Q: What is the target, and where does the binder sit?

A: It is an HTH arsR-type domain-containing protein from Dictyobacter kobayashii. The binder, a nanobody, is modelled against a mostly helical surface and an adjoining loop. All structures and binding effects here are computed, not measured.

Q: The target sequence is: MDASQIATLFSMLSDPTRLQVLHALLYAPTGELCVCDLAAGLGRDDTTISHQLRVLRQHKVVAMRKVGRVVYYRLVDEHIRQLLCMGQDHIQEEHVSGGTLDREVLQ

The starting nanobody, numbered sequentially along its chain, is: QVQLQESGGGLVQAGGSLRLSCAASGNTSSIYAMGWYRQAPGKEREFVAGILSYGFIYYADSVKGRFTISRDNAKNTVYLQMNSLKPEDTAVYYCAVILRPTRLGQTDADYWGQGTQVTVSS

A model of the two together, with the target as the first chain:
Amino acid sequence: MDASQIATLFSMLSDPTRLQVLHALLYAPTGELCVCDLAAGLGRDDTTISHQLRVLRQHKVVAMRKVGRVVYYRLVDEHIRQLLCMGQDHIQEEHVSGGTLDREVLQ
Amino acid sequence: QVQLQESGGGLVQAGGSLRLSCAASGNTSSIYAMGWYRQAPGKEREFVAGILSYGFIYYADSVKGRFTISRDNAKNTVYLQMNSLKPEDTAVYYCAVILRPTRLGQTDADYWGQGTQVTVSS
């Protein structure tokens, strides 16, 4: 395990604005969003969102796809998606006597 | 353990407007997203619009610019304002609740309403 590289990955996820961008991508119906839709949805200007996406792309957290003049972003792979999902699940985890909830019992 | 109450469907002339409502009750503290899906006869259920717990909004391309989703946080109620309606918008509209992170384009919601019919005549 390269602790330096893993620490860098987690530092990418520790910024509130970047997390909002990543969460919006996580739920995107097609799996991707363009910069203007991200900016509009988060109530932020395009320049701020574009900068955050460039940082995330540089560190291989998101990938881009260009269609004509429109640039779309998506989470780079399933590992990044799973990491975000696990963080959400942990935050919302209910504590019960004896540890974590049994998912089979809740269904 | 979430109950959904839909309302607002009906018959409307092409170009007209309707407003759908969906009230969520029960154990609502873990809702990640609420949304609207629709199913026309003989077709698969498709995503229409969704809103995340912190207010980020999504639309299907086919309704963008014509439909508006909104939420009243105090009432755990989402609304779908449908303007410039077309005959192809005719469907049963379902309210949905999502309790875990997932793509909203999937039709795998945790709870569904009973549906409300929207019919757009030419």

Does changing its tyrosine 54 to phenylalanine damage binding?

A: It doesn't; predicted binding improves. In CDR2, tyrosine touches the target's His23, while phenylalanine also reaches Gln20 and Leu42. Losing the hydroxyl probably lets the ring settle into this partly nonpolar patch. This mutant becomes the working design.

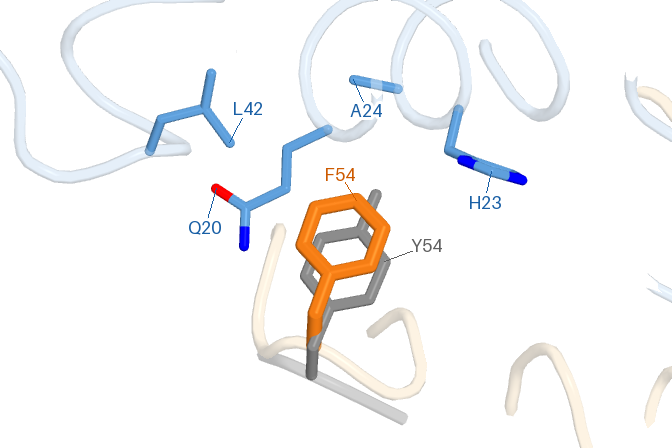
Tyrosine 54 (gray) to phenylalanine (orange), with target Gln20, His23, Ala24 and Leu42 (blue). The close-ups each come from a single predicted structure, whose polar contacts are dashed; the text goes by what most predictions agree on, which may be fewer bonds.

Q: Claim: changing phenylalanine 54 to asparagine and leucine 104 to phenylalanine makes a better binder. Agree or disagree?

A: Disagree; it is predicted to bind worse. In CDR3, Phe104 keeps leucine's contacts with target Tyr27 and Pro29. Small, polar Asn54 loses the ring's packing, which is the likelier cause.

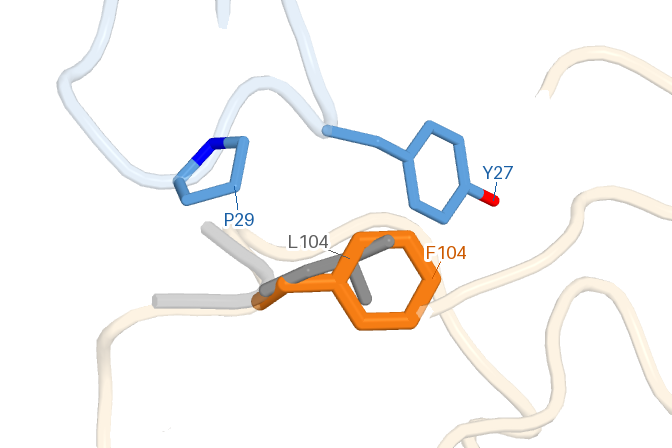
Leucine 104 to phenylalanine, with target Tyr27 and Pro29.

Q: Could serine 29 to alanine weaken the interaction?

A: Unlikely; predicted binding stays similar. Neither residue makes lasting contact with the target from this CDR1 position. The working design keeps serine.

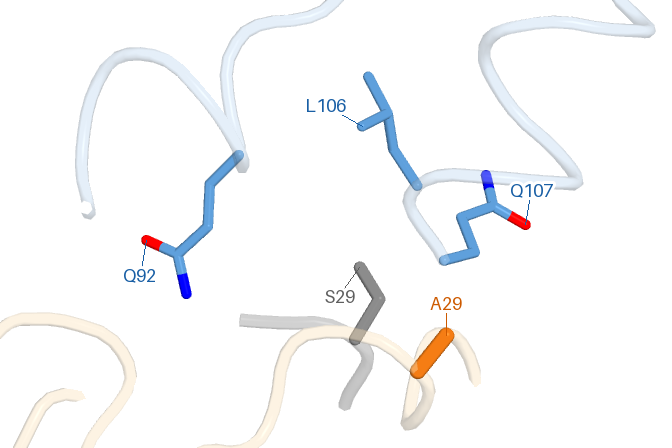
Serine 29 to alanine, with target Gln92, Leu106 and Gln107.

Q: Assess whether phenylalanine 56 to methionine damages binding.

A: It doesn't; modelled binding is stable. Methionine keeps the ring's contacts with target Ala24, Leu38, Gly41 and Leu42 but loses Leu33. New backbone hydrogen bonds to target Gly41 and Pro29 may compensate. This CDR2 change is not kept.

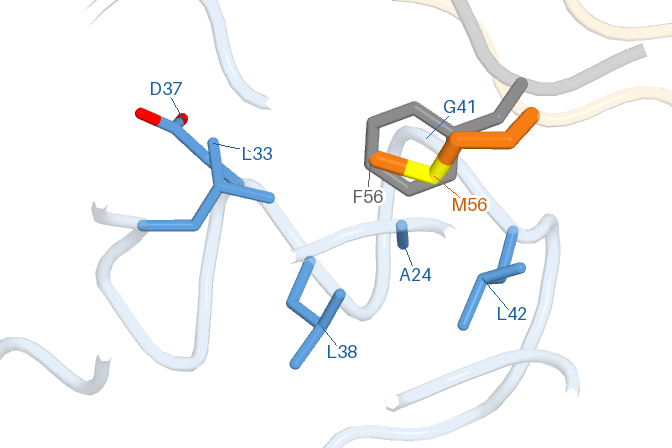
Phenylalanine 56 to methionine, with target Ala24, Leu33, Leu38 and Leu42.

Q: Claim: threonine 102 to valine improves on the working design. Agree?

A: Disagree; it is predicted to be about equal. Both CDR3 residues only graze target Leu26, Tyr27 and Arg81, so the hydroxyl seems to matter little. Threonine stays.

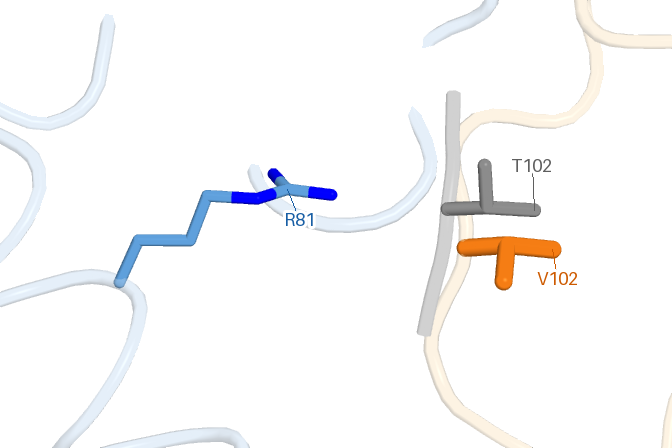
Threonine 102 to valine, with target Arg81.

Q: Could leucine 52 to threonine, phenylalanine 54 to tyrosine, threonine 102 to serine and arginine 103 to lysine together weaken the interaction?

A: Yes, predicted binding is far weaker, with no reliable placement on the target. The changes affect Leu52's packing on target Tyr27 and Arg103's hydrogen bond to the target's Thr30 backbone, and undo the gain at 54. None can be blamed alone.

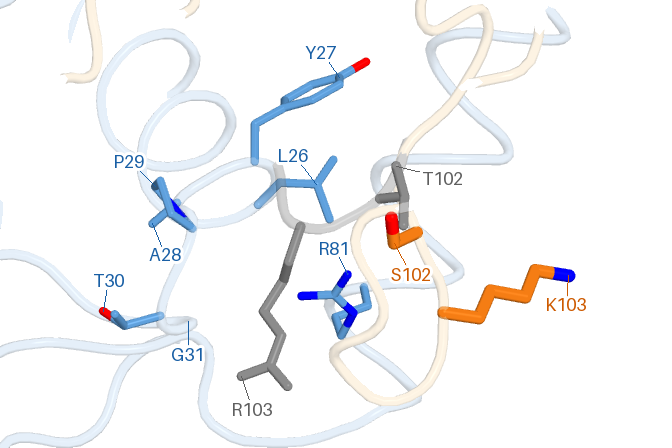
Arginine 103 to lysine and threonine 102 to serine, overlaid on the earlier pose, with target Tyr27, Thr30 and Arg81.

Q: Does phenylalanine 56 to leucine damage binding?

A: It does; predicted binding suffers badly, and no convincing complex forms. Since methionine is tolerated, being hydrophobic is apparently not enough. Shorter, branched leucine may fit poorly among target Ala24, Leu38 and Leu42.

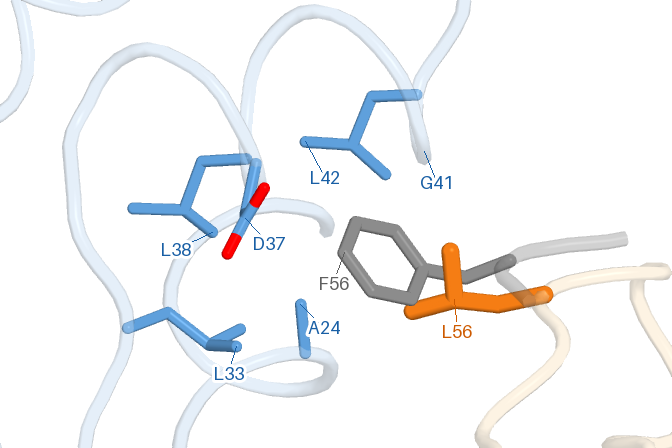
Phenylalanine 56 to leucine, with target Ala24, Leu33, Leu38 and Leu42.

Q: Claim: tyrosine 32 to phenylalanine, leucine 52 to valine, phenylalanine 54 to leucine and tyrosine 58 to phenylalanine make a better binder. Agree?

A: Disagree; it is predicted to bind far worse, and its position is uncertain. Phe58 lacks the hydroxyl that bonds to the target's Ala24 backbone, and the other changes trim side chains lying against target Tyr27 or His23. Any of these could contribute.

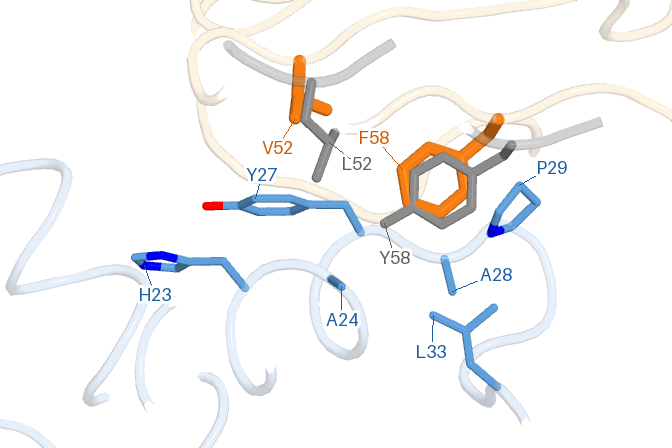
Tyrosine 58 to phenylalanine and leucine 52 to valine, with target Ala24, Tyr27 and Pro29.

Q: Could phenylalanine 54 to arginine with arginine 103 to tyrosine weaken the interaction?

A: Yes, a large loss is predicted, leaving no dependable pose. A charge beside target Leu42 may be costly, as may replacing Arg103 against target Thr30 and Gly31; the effects cannot be separated.

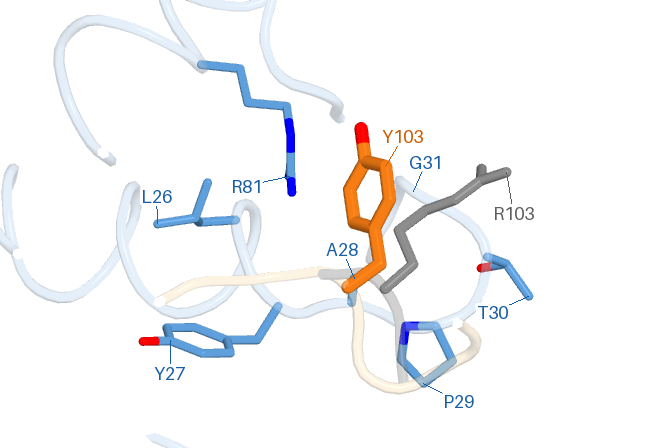
Arginine 103 to tyrosine, with target Pro29, Thr30 and Gly31.

Q: Assess whether proline 101 to serine with glycine 105 to lysine damages binding.

A: It doesn't; computed binding holds steady. Serine gives up proline's packing on target Leu26 and Cys85, and lysine finds no stable partner. The binder shifts, gaining contacts with target His23, Tyr27 and Gln88 that may offset the losses. Neither change is kept.

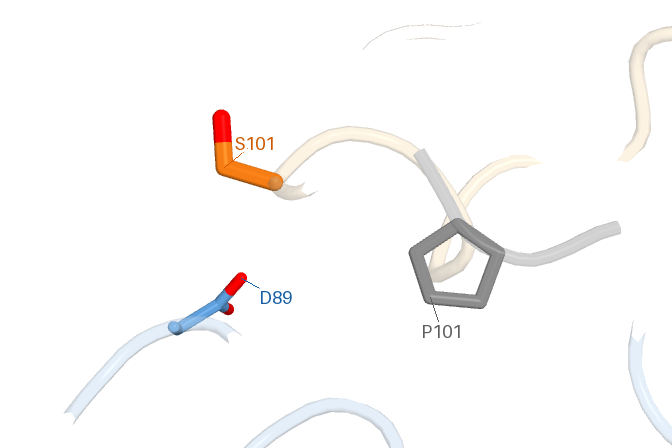
Proline 101 to serine, with target Asp89 and the old binder overlaid on the new pose.

Q: Claim: threonine 28 to isoleucine with leucine 52 to threonine beats the working design. Agree?

A: Disagree; predicted binding is worse. Binder position 28 has no settled contact either way. Thr52 still touches target Tyr27, but nearby Phe54 trades target Gln20 and Leu42 for Tyr27, suggesting that leucine helps position that ring.

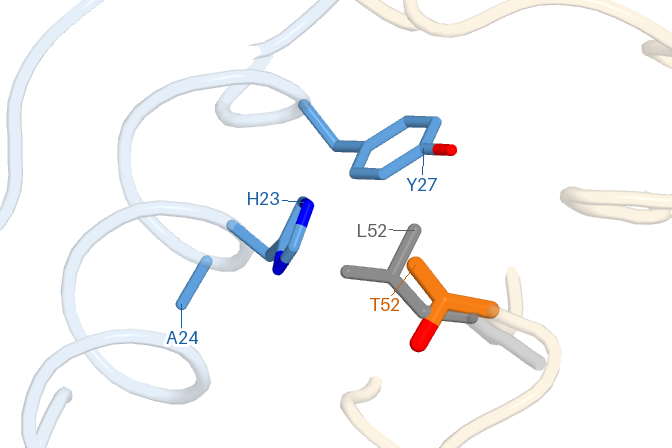
Leucine 52 to threonine, with target His23, Ala24 and Tyr27.

Q: Could serine 30 to glycine, leucine 52 to lysine, phenylalanine 54 to tyrosine and phenylalanine 56 to asparagine weaken the interaction?

A: Yes, they are expected to weaken it greatly, and no trustworthy pose emerges. Together they make CDR2's hydrophobic face much more polar, probably a poor match for the target's leucines.

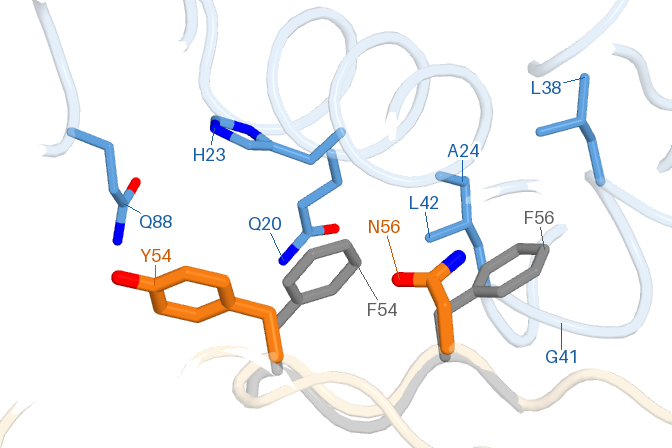
Phenylalanine 54 to tyrosine and phenylalanine 56 to asparagine, overlaid on the earlier pose, with target His23, Leu38 and Leu42.

Q: Does leucine 52 to tyrosine damage binding?

A: It does; modelled binding suffers. Tyrosine keeps the packing on target Tyr27 and adds a hydrogen bond to its backbone, but the binder shifts and its Tyr58 loses the bond to target Ala24. The larger ring may crowd its neighbours.

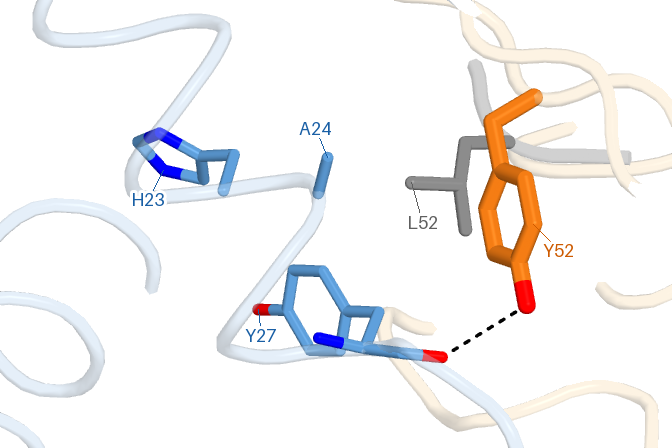
Leucine 52 to tyrosine, with target His23, Ala24 and Tyr27.

Q: Claim: tyrosine 32 to asparagine with glycine 55 to asparagine makes a better binder. Agree?

A: Agree, it is predicted to bind better. Where Tyr32 rests against target Tyr27 and Gln88, Asn32 hydrogen-bonds to Tyr27 and Gln92. Position 55 still only brushes target Gly41. The new bonds may help, but the pose and CDR3 contacts also shift, and neither change is isolated. Both enter the working design.

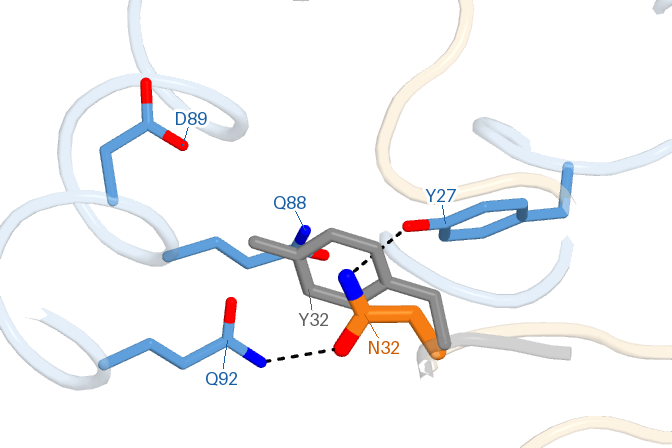
Tyrosine 32 to asparagine, with target Tyr27, Gln88 and Gln92.

Q: Could asparagine 55 to glycine with proline 101 to leucine weaken the interaction?

A: Yes, predicted binding falls sharply. Pro101 lies against target Leu26 and Tyr27, its backbone bonded to Arg81, whereas leucine meets only Cys85 in a shifted pose. Gly55 makes no lasting contact. Either change could be responsible.

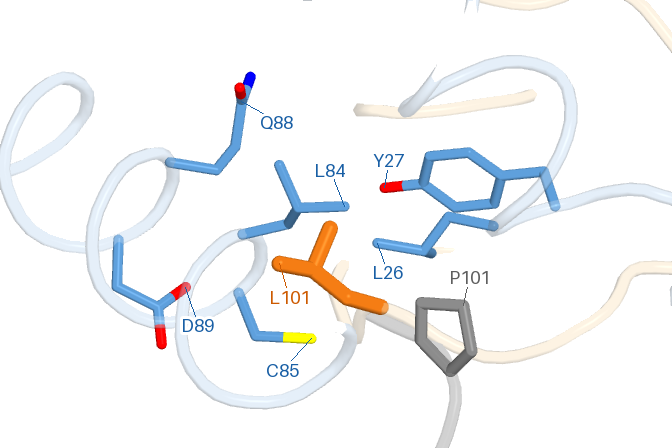
Proline 101 to leucine, with target Leu26, Tyr27 and Cys85.

Q: Assess whether isoleucine 98 to tyrosine, proline 101 to leucine, threonine 102 to valine and glutamine 106 to glycine damage binding.

A: They don't; predicted binding improves. The pose shifts, and Leu101 keeps proline's contacts while also reaching target Leu84, Cys85 and Gln88. Tyr98 loses packing on target Tyr27, and Val102 and Gly106 lose backbone bonds to target Arg81 and Pro29, respectively. Leucine's fit therefore seems to depend on the surrounding residues. All four join the working design.

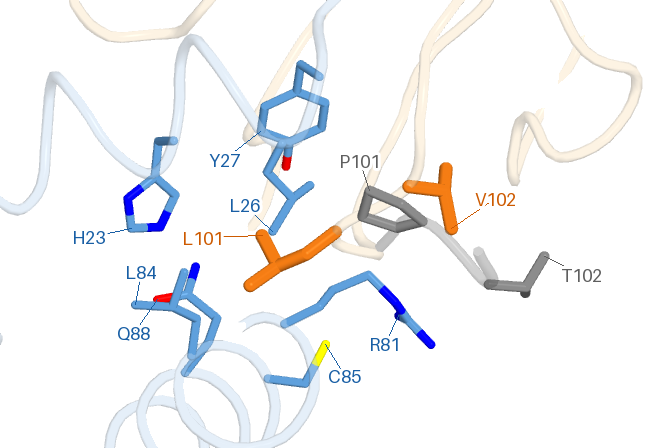
Proline 101 to leucine and threonine 102 to valine, with target Leu26, Arg81, Leu84 and Cys85.

Q: Claim: phenylalanine 54 to leucine with tyrosine 58 to tryptophan beats the working design. Agree?

A: Disagree; computed binding is far worse. Leu54 touches target Gly41 and Leu42 but loses Gln20 and His23. Trp58 loses both the bond to target Ala24 and the packing on Tyr27. Both original rings probably fit their places better.

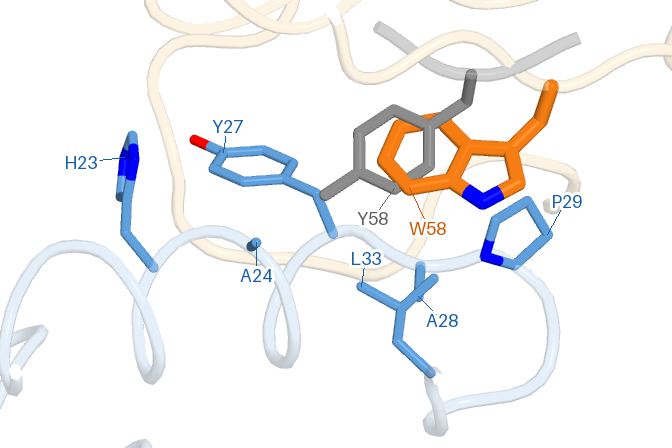
Tyrosine 58 to tryptophan, with target Ala24, Tyr27, Pro29 and Leu33.

Q: Could leucine 104 to alanine weaken the interaction?

A: Yes, a large drop is predicted. Leucine lies against target Tyr27 and bonds to it backbone to backbone, while alanine merely skims Ala28. Binder Leu101 also loses its bond to target Arg81, so a bulky residue at 104 may anchor the loop.

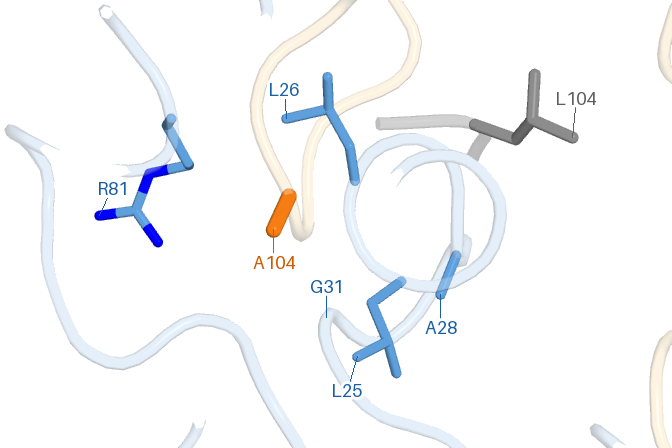
Leucine 104 to alanine, with target Leu26, Ala28 and Arg81 and the old binder overlaid on the new pose.

Q: Does arginine 100 to phenylalanine damage binding?

A: It does; predicted binding suffers. The backbone bond to target Tyr27 remains and the ring adds contact with the target's Leu106, so the contacts do not explain the loss.

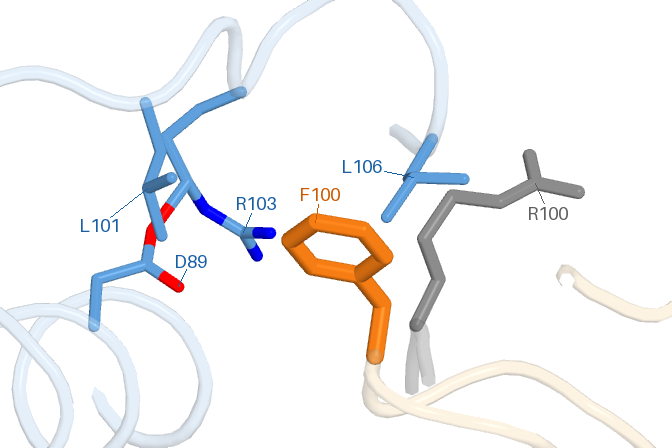
Arginine 100 to phenylalanine, with the target's Asp89, Leu101, Arg103 and Leu106.

Q: Which design is best overall?

A: The one combining tyrosine 32 to asparagine, tyrosine 54 to phenylalanine, glycine 55 to asparagine, isoleucine 98 to tyrosine, proline 101 to leucine, threonine 102 to valine and glutamine 106 to glycine. It is predicted to bind far better than the start, with a confidently modelled interface.

Its sequence is: QVQLQESGGGLVQAGGSLRLSCAASGNTSSINAMGWYRQAPGKEREFVAGILSFNFIYYADSVKGRFTISRDNAKNTVYLQMNSLKPEDTAVYYCAVYLRLVRLGGTDADYWGQGTQVTVSS

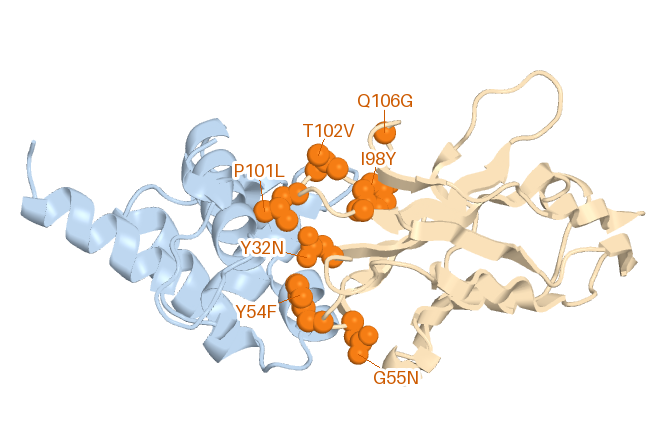
The final complex, with the target pale blue, the binder pale orange and side chains that differ from the start as orange spheres.

Q: What does this target want from a binder?

A: The predictions favor a closely fitted, hydrophobic CDR2: Leu52 on target Tyr27, Phe54 against His23 and Leu42, phenylalanine or methionine at 56 by Leu38, and Tyr58 bonding to the target's Ala24 backbone. In CDR3 they favor a bulky residue such as Leu104 on target Tyr27, and Leu101 reaching target Leu84 and Cys85 when its companion changes are present. Hydrogen-bonding Asn32 is favored together with Asn55, and arginine over phenylalanine at 100.

They disfavor tyrosine at 52, leucine at 56, alanine at 104, and combinations that put polar or charged residues at 52, 54 or 56.